Student: The target is a nuclear transport factor 2 family protein.

Target sequence: MVIRRSAGVEAVVEQFYDVMRGVGSAEELLSSDMTVAIGTDEEEWDTDHAGAVAGFFSQSQEAGSVTVQAGSPRGFSDGGFGWFQDRALVTLADGESVPVRVTGVVRFEDGRWRLVQVHVSIGLPNAELGLDLTTNPGAQRGG

Starting minibinder sequence: GRDRIKRIRERLYREFGGFYISRPPFRALQNAGEVEPDELLEAAQEVKRILGPEGFKRMLRFVARQLDLERIREVVKDRDEELFRILEEVIRER

Modelled complex:
Amino acid sequence: MVIRRSAGVEAVVEQFYDVMRGVGSAEELLSSDMTVAIGTDEEEWDTDHAGAVAGFFSQSQEAGSVTVQAGSPRGFSDGGFGWFQDRALVTLADGESVPVRVTGVVRFEDGRWRLVQVHVSIGLPNAELGLDLTTNPGAQRGG
Amino acid sequence: GRDRIKRIRERLYREFGGFYISRPPFRALQNAGEVEPDELLEAAQEVKRILGPEGFKRMLRFVARQLDLERIREVVKDRDEELFRILEEVIRER
């Protein structure tokens, strides 16, 4: 068993971005068995296959004002499973760009790599959250 | 800081609207055996409205094995001719 860099898995990342752009095929992207989608909003937690599929179908039909610029996606495989990560740039309708982190899992199904799970997040510096992530915060700040 | 990130997330949500969200009508279809007939009919009608008739048919073909299509067909029979025809076609193709 050897983990390998996989162009086929990396192609799924671009297929995902095409669906987000409203110009891709949800049927070609998604696992027919399981798809999970987790987005940037706390309400974007879709772990039921039919619900996730419906969301992708809806998005694929909306050629929209949102653009997505791929970073340098890296995909890997081991047997019939793969995974990827990328840092993409989403440009909103008013021209503001938002860096996002994209990770996911794929499975080889019927001659194609298919998306099983995708997670998109916005990175935020810990200091902007007001979090003290140094060691032992309860012991140090007697107050 | 946090206000800016909240506004950005809200805009992404609006601009990707419905993309990652399990909406009540989608959940009703997933749980057809636990949902009252009138609610299930309304759910099917709303999903068809969101996706359009052809998009809805494509979605049903894709998830046919995970849905109780026979119950949905029974509920829409004699109440929504277009939905009934779509369900009949997808069920026949399984």
């Amino acid at each position: 068993m050897v983990i390998r860099r996989s162009a086929g898995v990396e192609a799924v990342v671009e297929q995902f971005y095409d669906v987000m752009r409203g110009v891709g095929s949800a049927e070609e992207l998604l696992s027919s068995d399981m798809t999970v989608a987790i987005g940037t909003d706390e309400e974007e937690w879709d772990t039921d296959h039919a619900g996730a599929v419906a969301g992708f179908f809806s998005q694929s039909q909306e050629a929209g004002s949102v653009t997505v610029q791929a970073g340098s996606p890296r995909g890997f495989s081991d047997g019939g499973f793969g995974w990827f990560q990328d840092r993409a740039l989403v440009t909103l309708a008013d021209g503001e760009s938002v860096p996002v982190r994209v990770t996911g899992v794929v499975r080889f199904e019927d001659g194609r790599w298919r998306l099983v799970q995708v997670h998109v997040s916005i990175g935020l510096p810990n200091a902007e959250l007001g979090l003290d992530l140094t060691t032992n915060p309860g012991a140090q700040r007697g107050g | 800081g946090r206000d800016r990130i909240k506004r950005i997330r809200e805009r992404l949500y609006r601009e990707f609207g419905g993309f990652y969200i399990s909406r009540p009508p989608f959940r009703a279809l997933q749980n057809a055996g636990e949902v009252e007939p009138d609610e299930l009919l309304e759910a099917a009608q709303e999903v068809k409205r969101i996706l359009g008739p052809e998009g809805f048919k494509r979605m049903l073909r894709f998830v046919a094995r995970q849905l109780d299509l026979e119950r949905i067909r029974e509920v829409v029979k004699d109440r929504d001719e277009e939905l009934f025809r779509i369900l009949e076609e997808v069920i026949r193709e399984r």

Tutor: All structures and binding effects here are inferred by computation, not observed.

Student: What is the expected affinity change for the mutant with I5P, R11K and L12F?

Tutor: None to speak of, so the starting design remains the baseline. In the binder's first helix, P5 still touches target L124, and K11 keeps the salt bridges to target D94 and E96. The larger F12 also reaches target V98 and V100, without a net benefit for the combination.

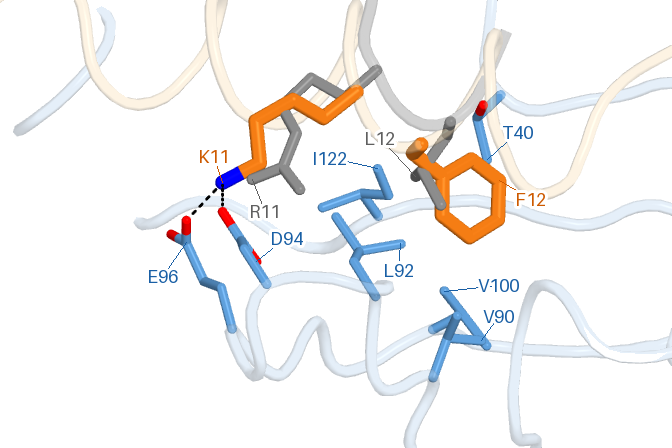
L12F and R11K, with old side chains gray, new ones orange, and target residues including V90, D94, E96 and V100 blue. Each close-up shows one of several predicted models, with close polar atoms joined by dashes; the text goes by what most predictions agree on, which may be fewer bonds.

Student: Do F26Y and L51Y weaken binding?

Tutor: Yes, greatly, according to the prediction. Binder F26 rests on target G51 and A54, and binder L51 on target F57 and S58. Tyrosine may be too bulky or polar against this target helix, but the mutant cannot be placed reliably, and the two effects are not separated.

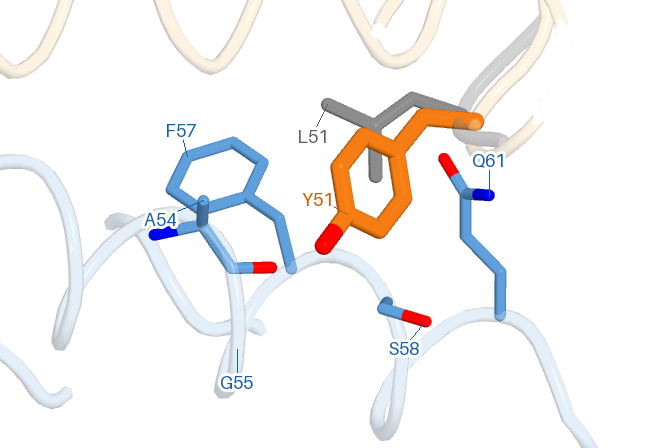
L51Y beside target F57, S58 and Q61.

Student: Do G18P and F62M bring about stronger binding than the baseline's?

Tutor: No; predicted binding roughly matches it, and neither is kept. Binder loop residue G18 has no steady contact, and proline only grazes target Q59. In the fourth helix, M62 keeps much of phenylalanine's packing, giving up target S31 and S32 while adding a backbone hydrogen bond to target H49.

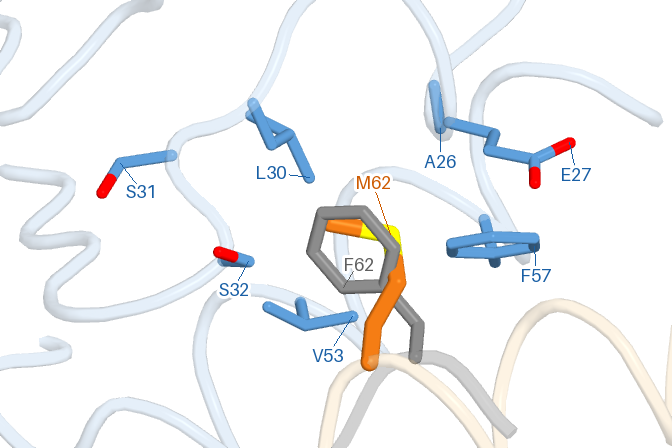
F62M among target E27, L30, V53 and F57.

Student: How is Q66E expected to change affinity?

Tutor: It lowers it. Binder Q66 hydrogen-bonds to the backbone of target S32 and leans on target H49. The mutant's pose is uncertain, but glutamate lacks the amide's hydrogen-bond donor and would bring negative charge near target D33, either of which could hurt.

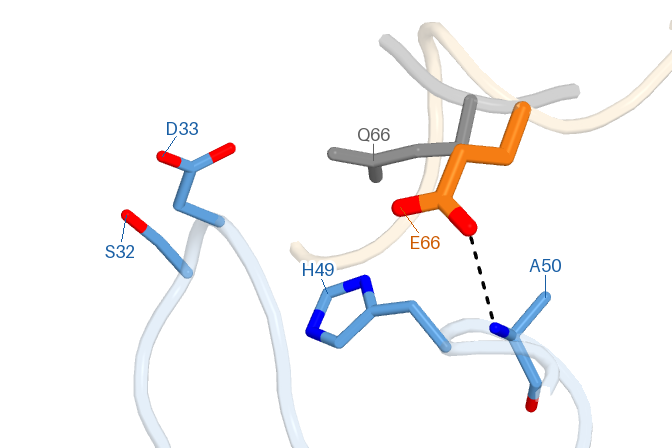
Q66E near target S32, D33 and H49.

Student: Do R9E and Y20R weaken binding?

Tutor: No, they are predicted to strengthen it, and this mutant becomes the baseline. Their own contacts don't explain why: E9 sits near the like-charged target D41, and R20 loses tyrosine's packing against target A37, G39 and E44. The gain may arise elsewhere, since binder G18 now makes backbone hydrogen bonds to target S58 and Q59, and binder R23 forms a salt bridge with target D46.

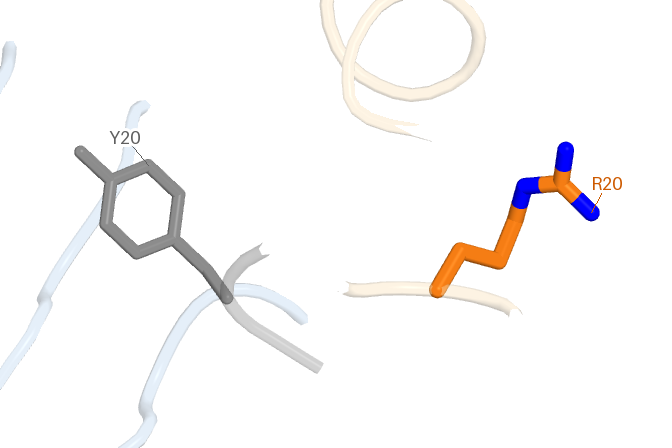
Y20R, with no target residue close enough to be drawn.

Student: Do R23Q, Q30L and M59I give tighter binding than the baseline?

Tutor: No, predicted binding weakens sharply, with no dependable pose. Glutamine removes the charge that pairs with target D46, and leucine cannot make Q30's hydrogen bond to target D48. Isoleucine puts a branched side chain where flexible M59 meets target A54 and F57. Any of these could contribute.

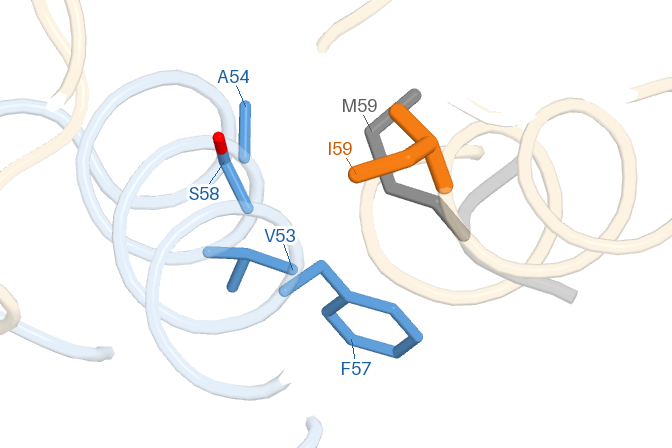
M59I beside target V53, A54 and F57.

Student: What affinity change is expected for V63M?

Tutor: A large increase, so it joins the baseline. In the binder's fourth helix, valine touches target A50 and V53, whereas methionine touches only V53. Meanwhile, binder R27 settles against target D48, and binder Q30 hydrogen-bonds to the backbone of target A50. Methionine may therefore help by adjusting how the binder's second helix sits.

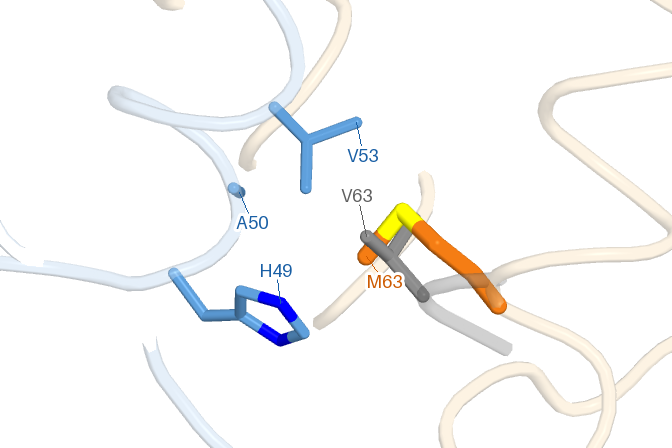
V63M near target H49, A50 and V53.

Student: Does L51Y alone weaken binding?

Tutor: Yes, the predicted loss is large. From the binder's third helix, leucine lies against target F57, S58 and Q61, with a backbone hydrogen bond to Q61. No reliable pose emerges for tyrosine, whose long, rigid side chain may not fit there. This replacement could also account for the earlier loss alongside F26Y.

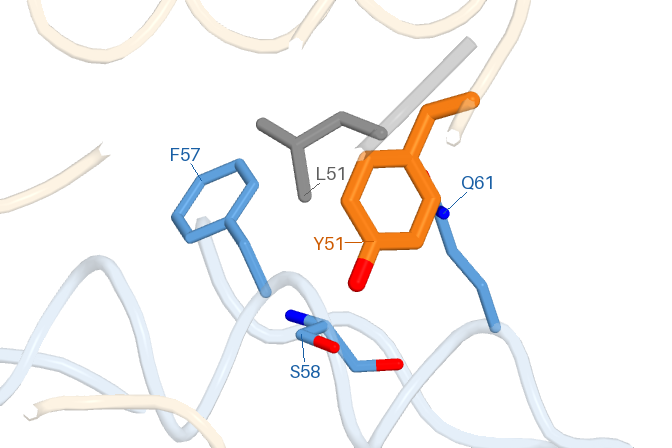
L51Y with target F57, S58 and Q61.

Student: Does G18H bring about stronger binding than the baseline's?

Tutor: No, modelled binding is much weaker. Histidine gains packing against target M20, G55 and Q59, but the backbone bond to target S58 disappears, and neighboring binder F19 loses its hold on M20 and G55. The new side chain seems to compete with F19 for the same surface.

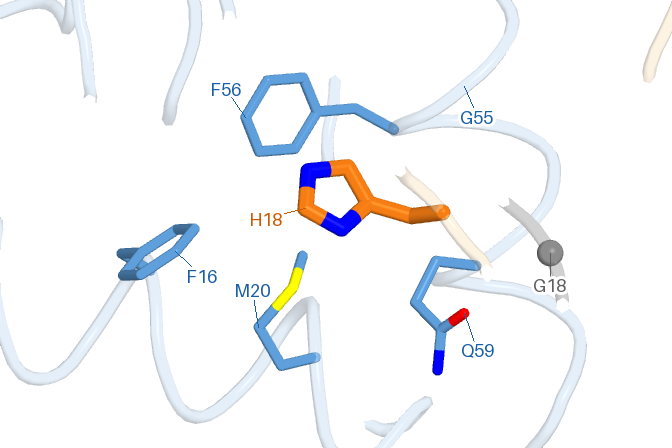
G18H among target M20, G55, F56 and Q59.

Student: What is the expected effect of F16V, R23A and R65H on affinity?

Tutor: A large decrease. Shrinking binder F16 preserves contact with target M20 and V66 but loses Q59 and V90. Binder A23 forfeits the salt bridge to target D46 and the hydrogen bond to target G51, while H65 still bonds to target S32. The first two replacements look more costly, though neither is isolated.

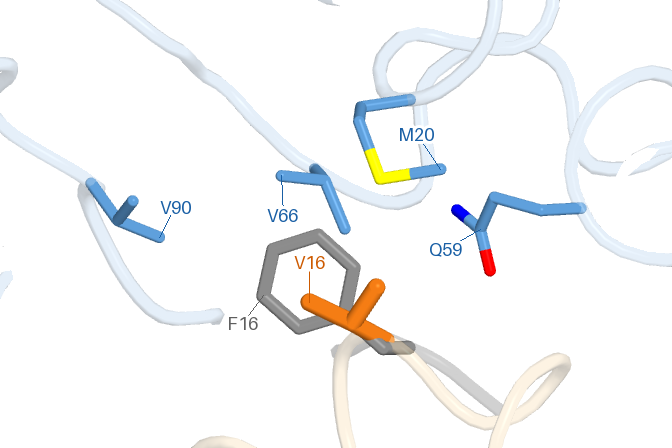
F16V among target M20, Q59, V66 and V90.

Student: Do E15A, R23S and F62M weaken binding?

Tutor: Yes, severely in the prediction, and the binder shifts position. A15 loses a hydrogen bond to the backbone of target A93, S23 loses the links to target D46 and G51, and M62 no longer covers target S31 and S32. Since F62M appears in an earlier neutral mutant, losing R23 is a plausible cause, but not a proven one.

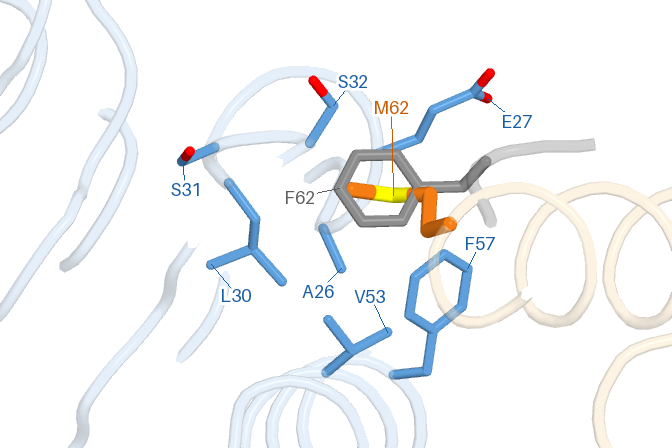
F62M near target S31, S32, V53 and F57.

Student: Does F62Y improve on the baseline's binding?

Tutor: No, computed binding falls steeply. Binder F62 nestles among target E27, L30, S31, S32, V53 and F57. Tyrosine adds only a hydroxyl, which this partly hydrophobic pocket may be unable to accommodate, although there is no trustworthy pose to confirm that.

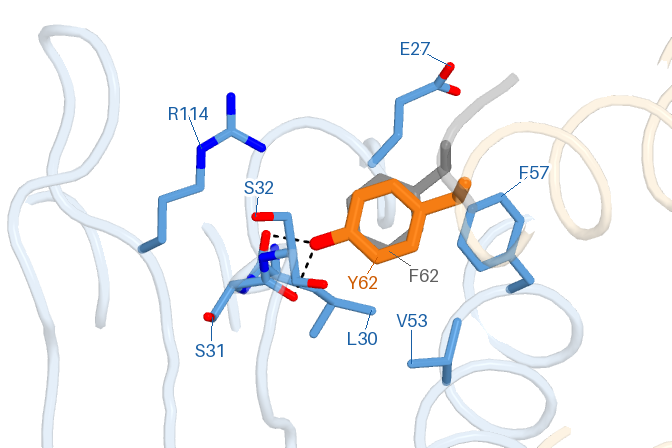
F62Y among target E27, L30, V53, F57 and R114.

Student: What should happen to affinity with I21Y and R65E?

Tutor: A large drop is predicted. In the binder's loop, Y21 retains contact with target A54 and S58, reaches G55 and hydrogen-bonds to S58. However, binder G18 loses its backbone bonds, and E65 loses arginine's bond to target S32. The new contacts apparently do not repay those losses.

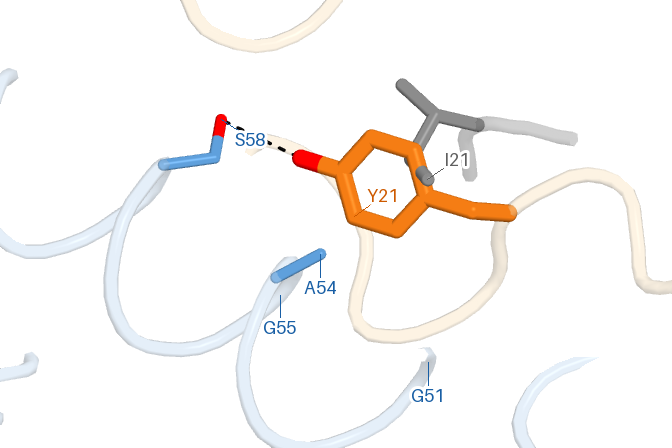
I21Y beside target A54, G55 and S58.

Student: Do I5L and G18S weaken binding?

Tutor: Yes, predicted binding is far weaker. Binder L5 touches target L124 as isoleucine does. S18 hydrogen-bonds to target Q59, but glycine's backbone bonds are gone, as is binder R23's bond to target G51. This suggests that even a small side chain can unsettle this loop arrangement, though I5L may contribute.

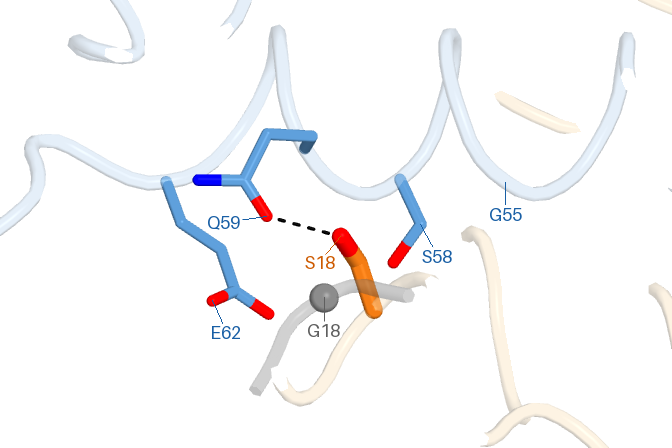
G18S near target G55, S58, Q59 and E62.

Student: Do G18K and R58S produce stronger binding than the baseline's?

Tutor: No, it is expected to be much weaker, and the pose is unresolved. Lysine adds bulk where the binder's backbone approaches target S58 and Q59, while serine removes binder R58's salt bridge to target E27. Both could matter.

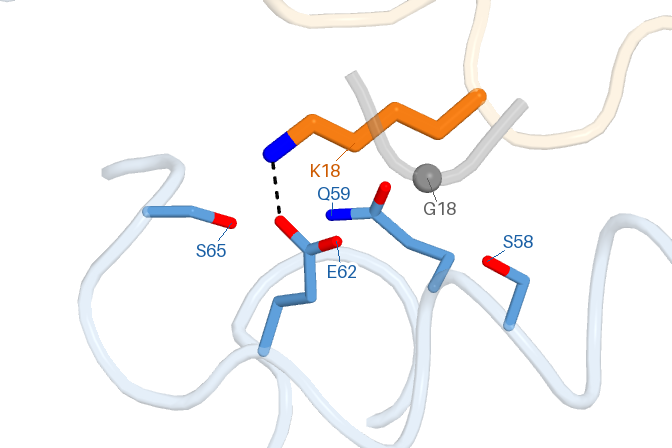
G18K near target S58, Q59, E62 and S65.

Student: What is the expected affinity change with E9Q, Y13R and E15A?

Tutor: An increase, and these first-helix replacements all enter the baseline. Q9 removes a negative charge beside target D41 and hydrogen-bonds to the backbone of target T40. R13 keeps touching target D41 but leaves E44, and A15 gives up the bond to target A93. Each makes the binder's net charge more positive, which plausibly suits this acidic target, but their shares are unknown.

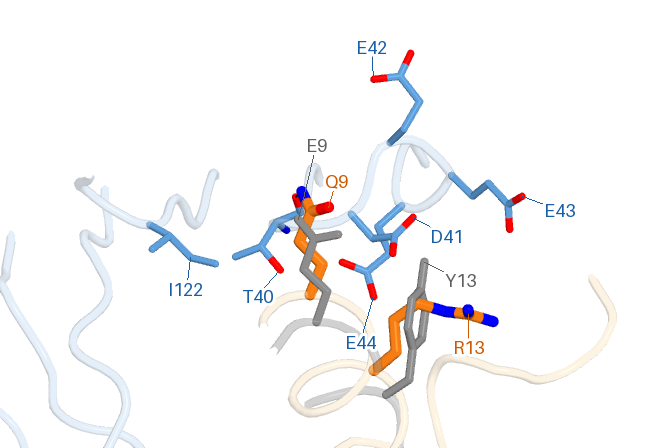
E9Q and Y13R beside target T40, D41 and E44.

Student: Do R11K, G18P and Q66E weaken binding?

Tutor: Yes, by a wide predicted margin. K11 retains the salt bridges to target D94 and E96. P18, which has no backbone NH, trades glycine's hydrogen bonds for packing against target A37, G55 and F56. E66 still bonds to target H49 but loses the backbone of target S32 and D33. Q66E is already unfavorable alone, and proline may cost more now that G18 has bonds to lose.

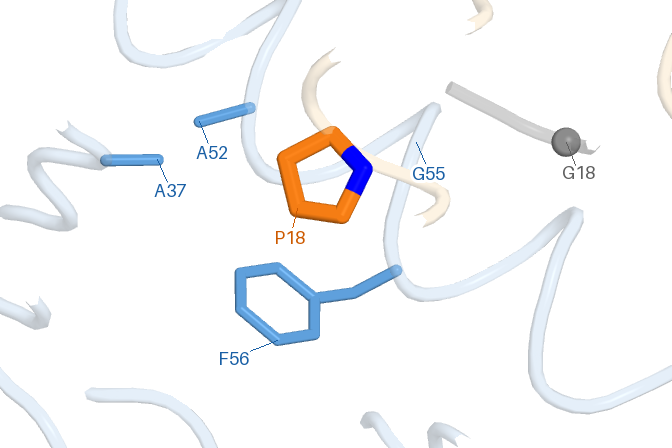
G18P among target A37, G55 and F56.

Student: Do R58Y and F62H strengthen binding over the baseline?

Tutor: No, modelled binding weakens greatly, leaving no convincing pose. Tyrosine cannot replace the salt bridge to target E27, and histidine offers a smaller, more polar ring to target L30, V53 and F57. Either could loosen the binder's fourth helix.

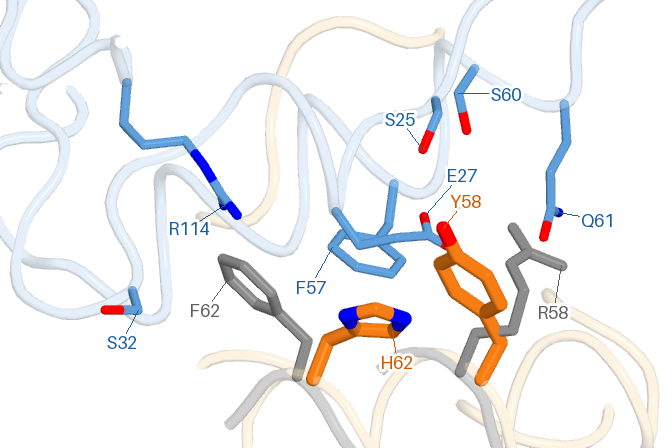
F62H and R58Y near target E27, S32 and F57.

Student: Which design is best overall?

Tutor: The one carrying R9Q, Y13R, E15A, Y20R and V63M relative to the start. Its predicted binding is far stronger, and its interface is modelled with confidence.

Final sequence: GRDRIKRIQERLRRAFGGFRISRPPFRALQNAGEVEPDELLEAAQEVKRILGPEGFKRMLRFMARQLDLERIREVVKDRDEELFRILEEVIRER

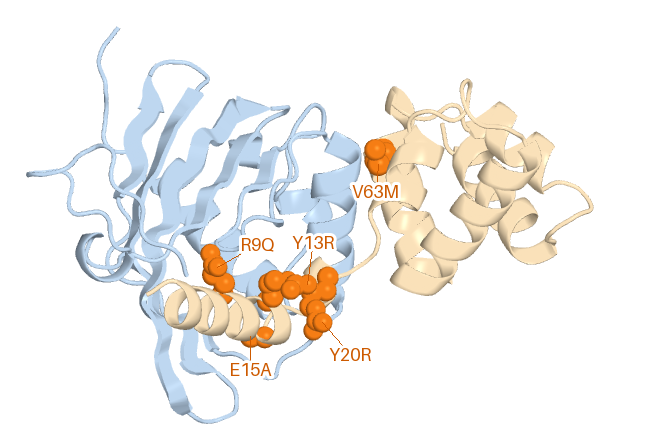
The final complex, with the target pale blue, the binder pale orange and side chains that differ from the start as orange spheres.

Student: What does this target want from a binder?

Tutor: The predictions favor hydrophobic side chains along the target helix bearing V53 and F57, most clearly leucine at binder position 51, phenylalanine at 62 and methionine at 63, with F26 and M59 alongside. In the binder's loop, they favor glycine at 18 for a close backbone approach, flanked by F16 and F19 against target M20. Binder L12 covers the hydrophobic patch around target V90 and I122.

Around that core, they favor amides at binder positions 9 and 66 to bond with the target's backbone, and positive charges at 11, 23, 27 and 58 facing target carboxylates, though much of that evidence comes from contacts and combined replacements. They argue against tyrosine at 51 or 62, glutamate at 66 and a side chain at 18 once its backbone is engaged. More tentatively, they also discourage shrinking binder F16 or removing the charge of R23 or R58.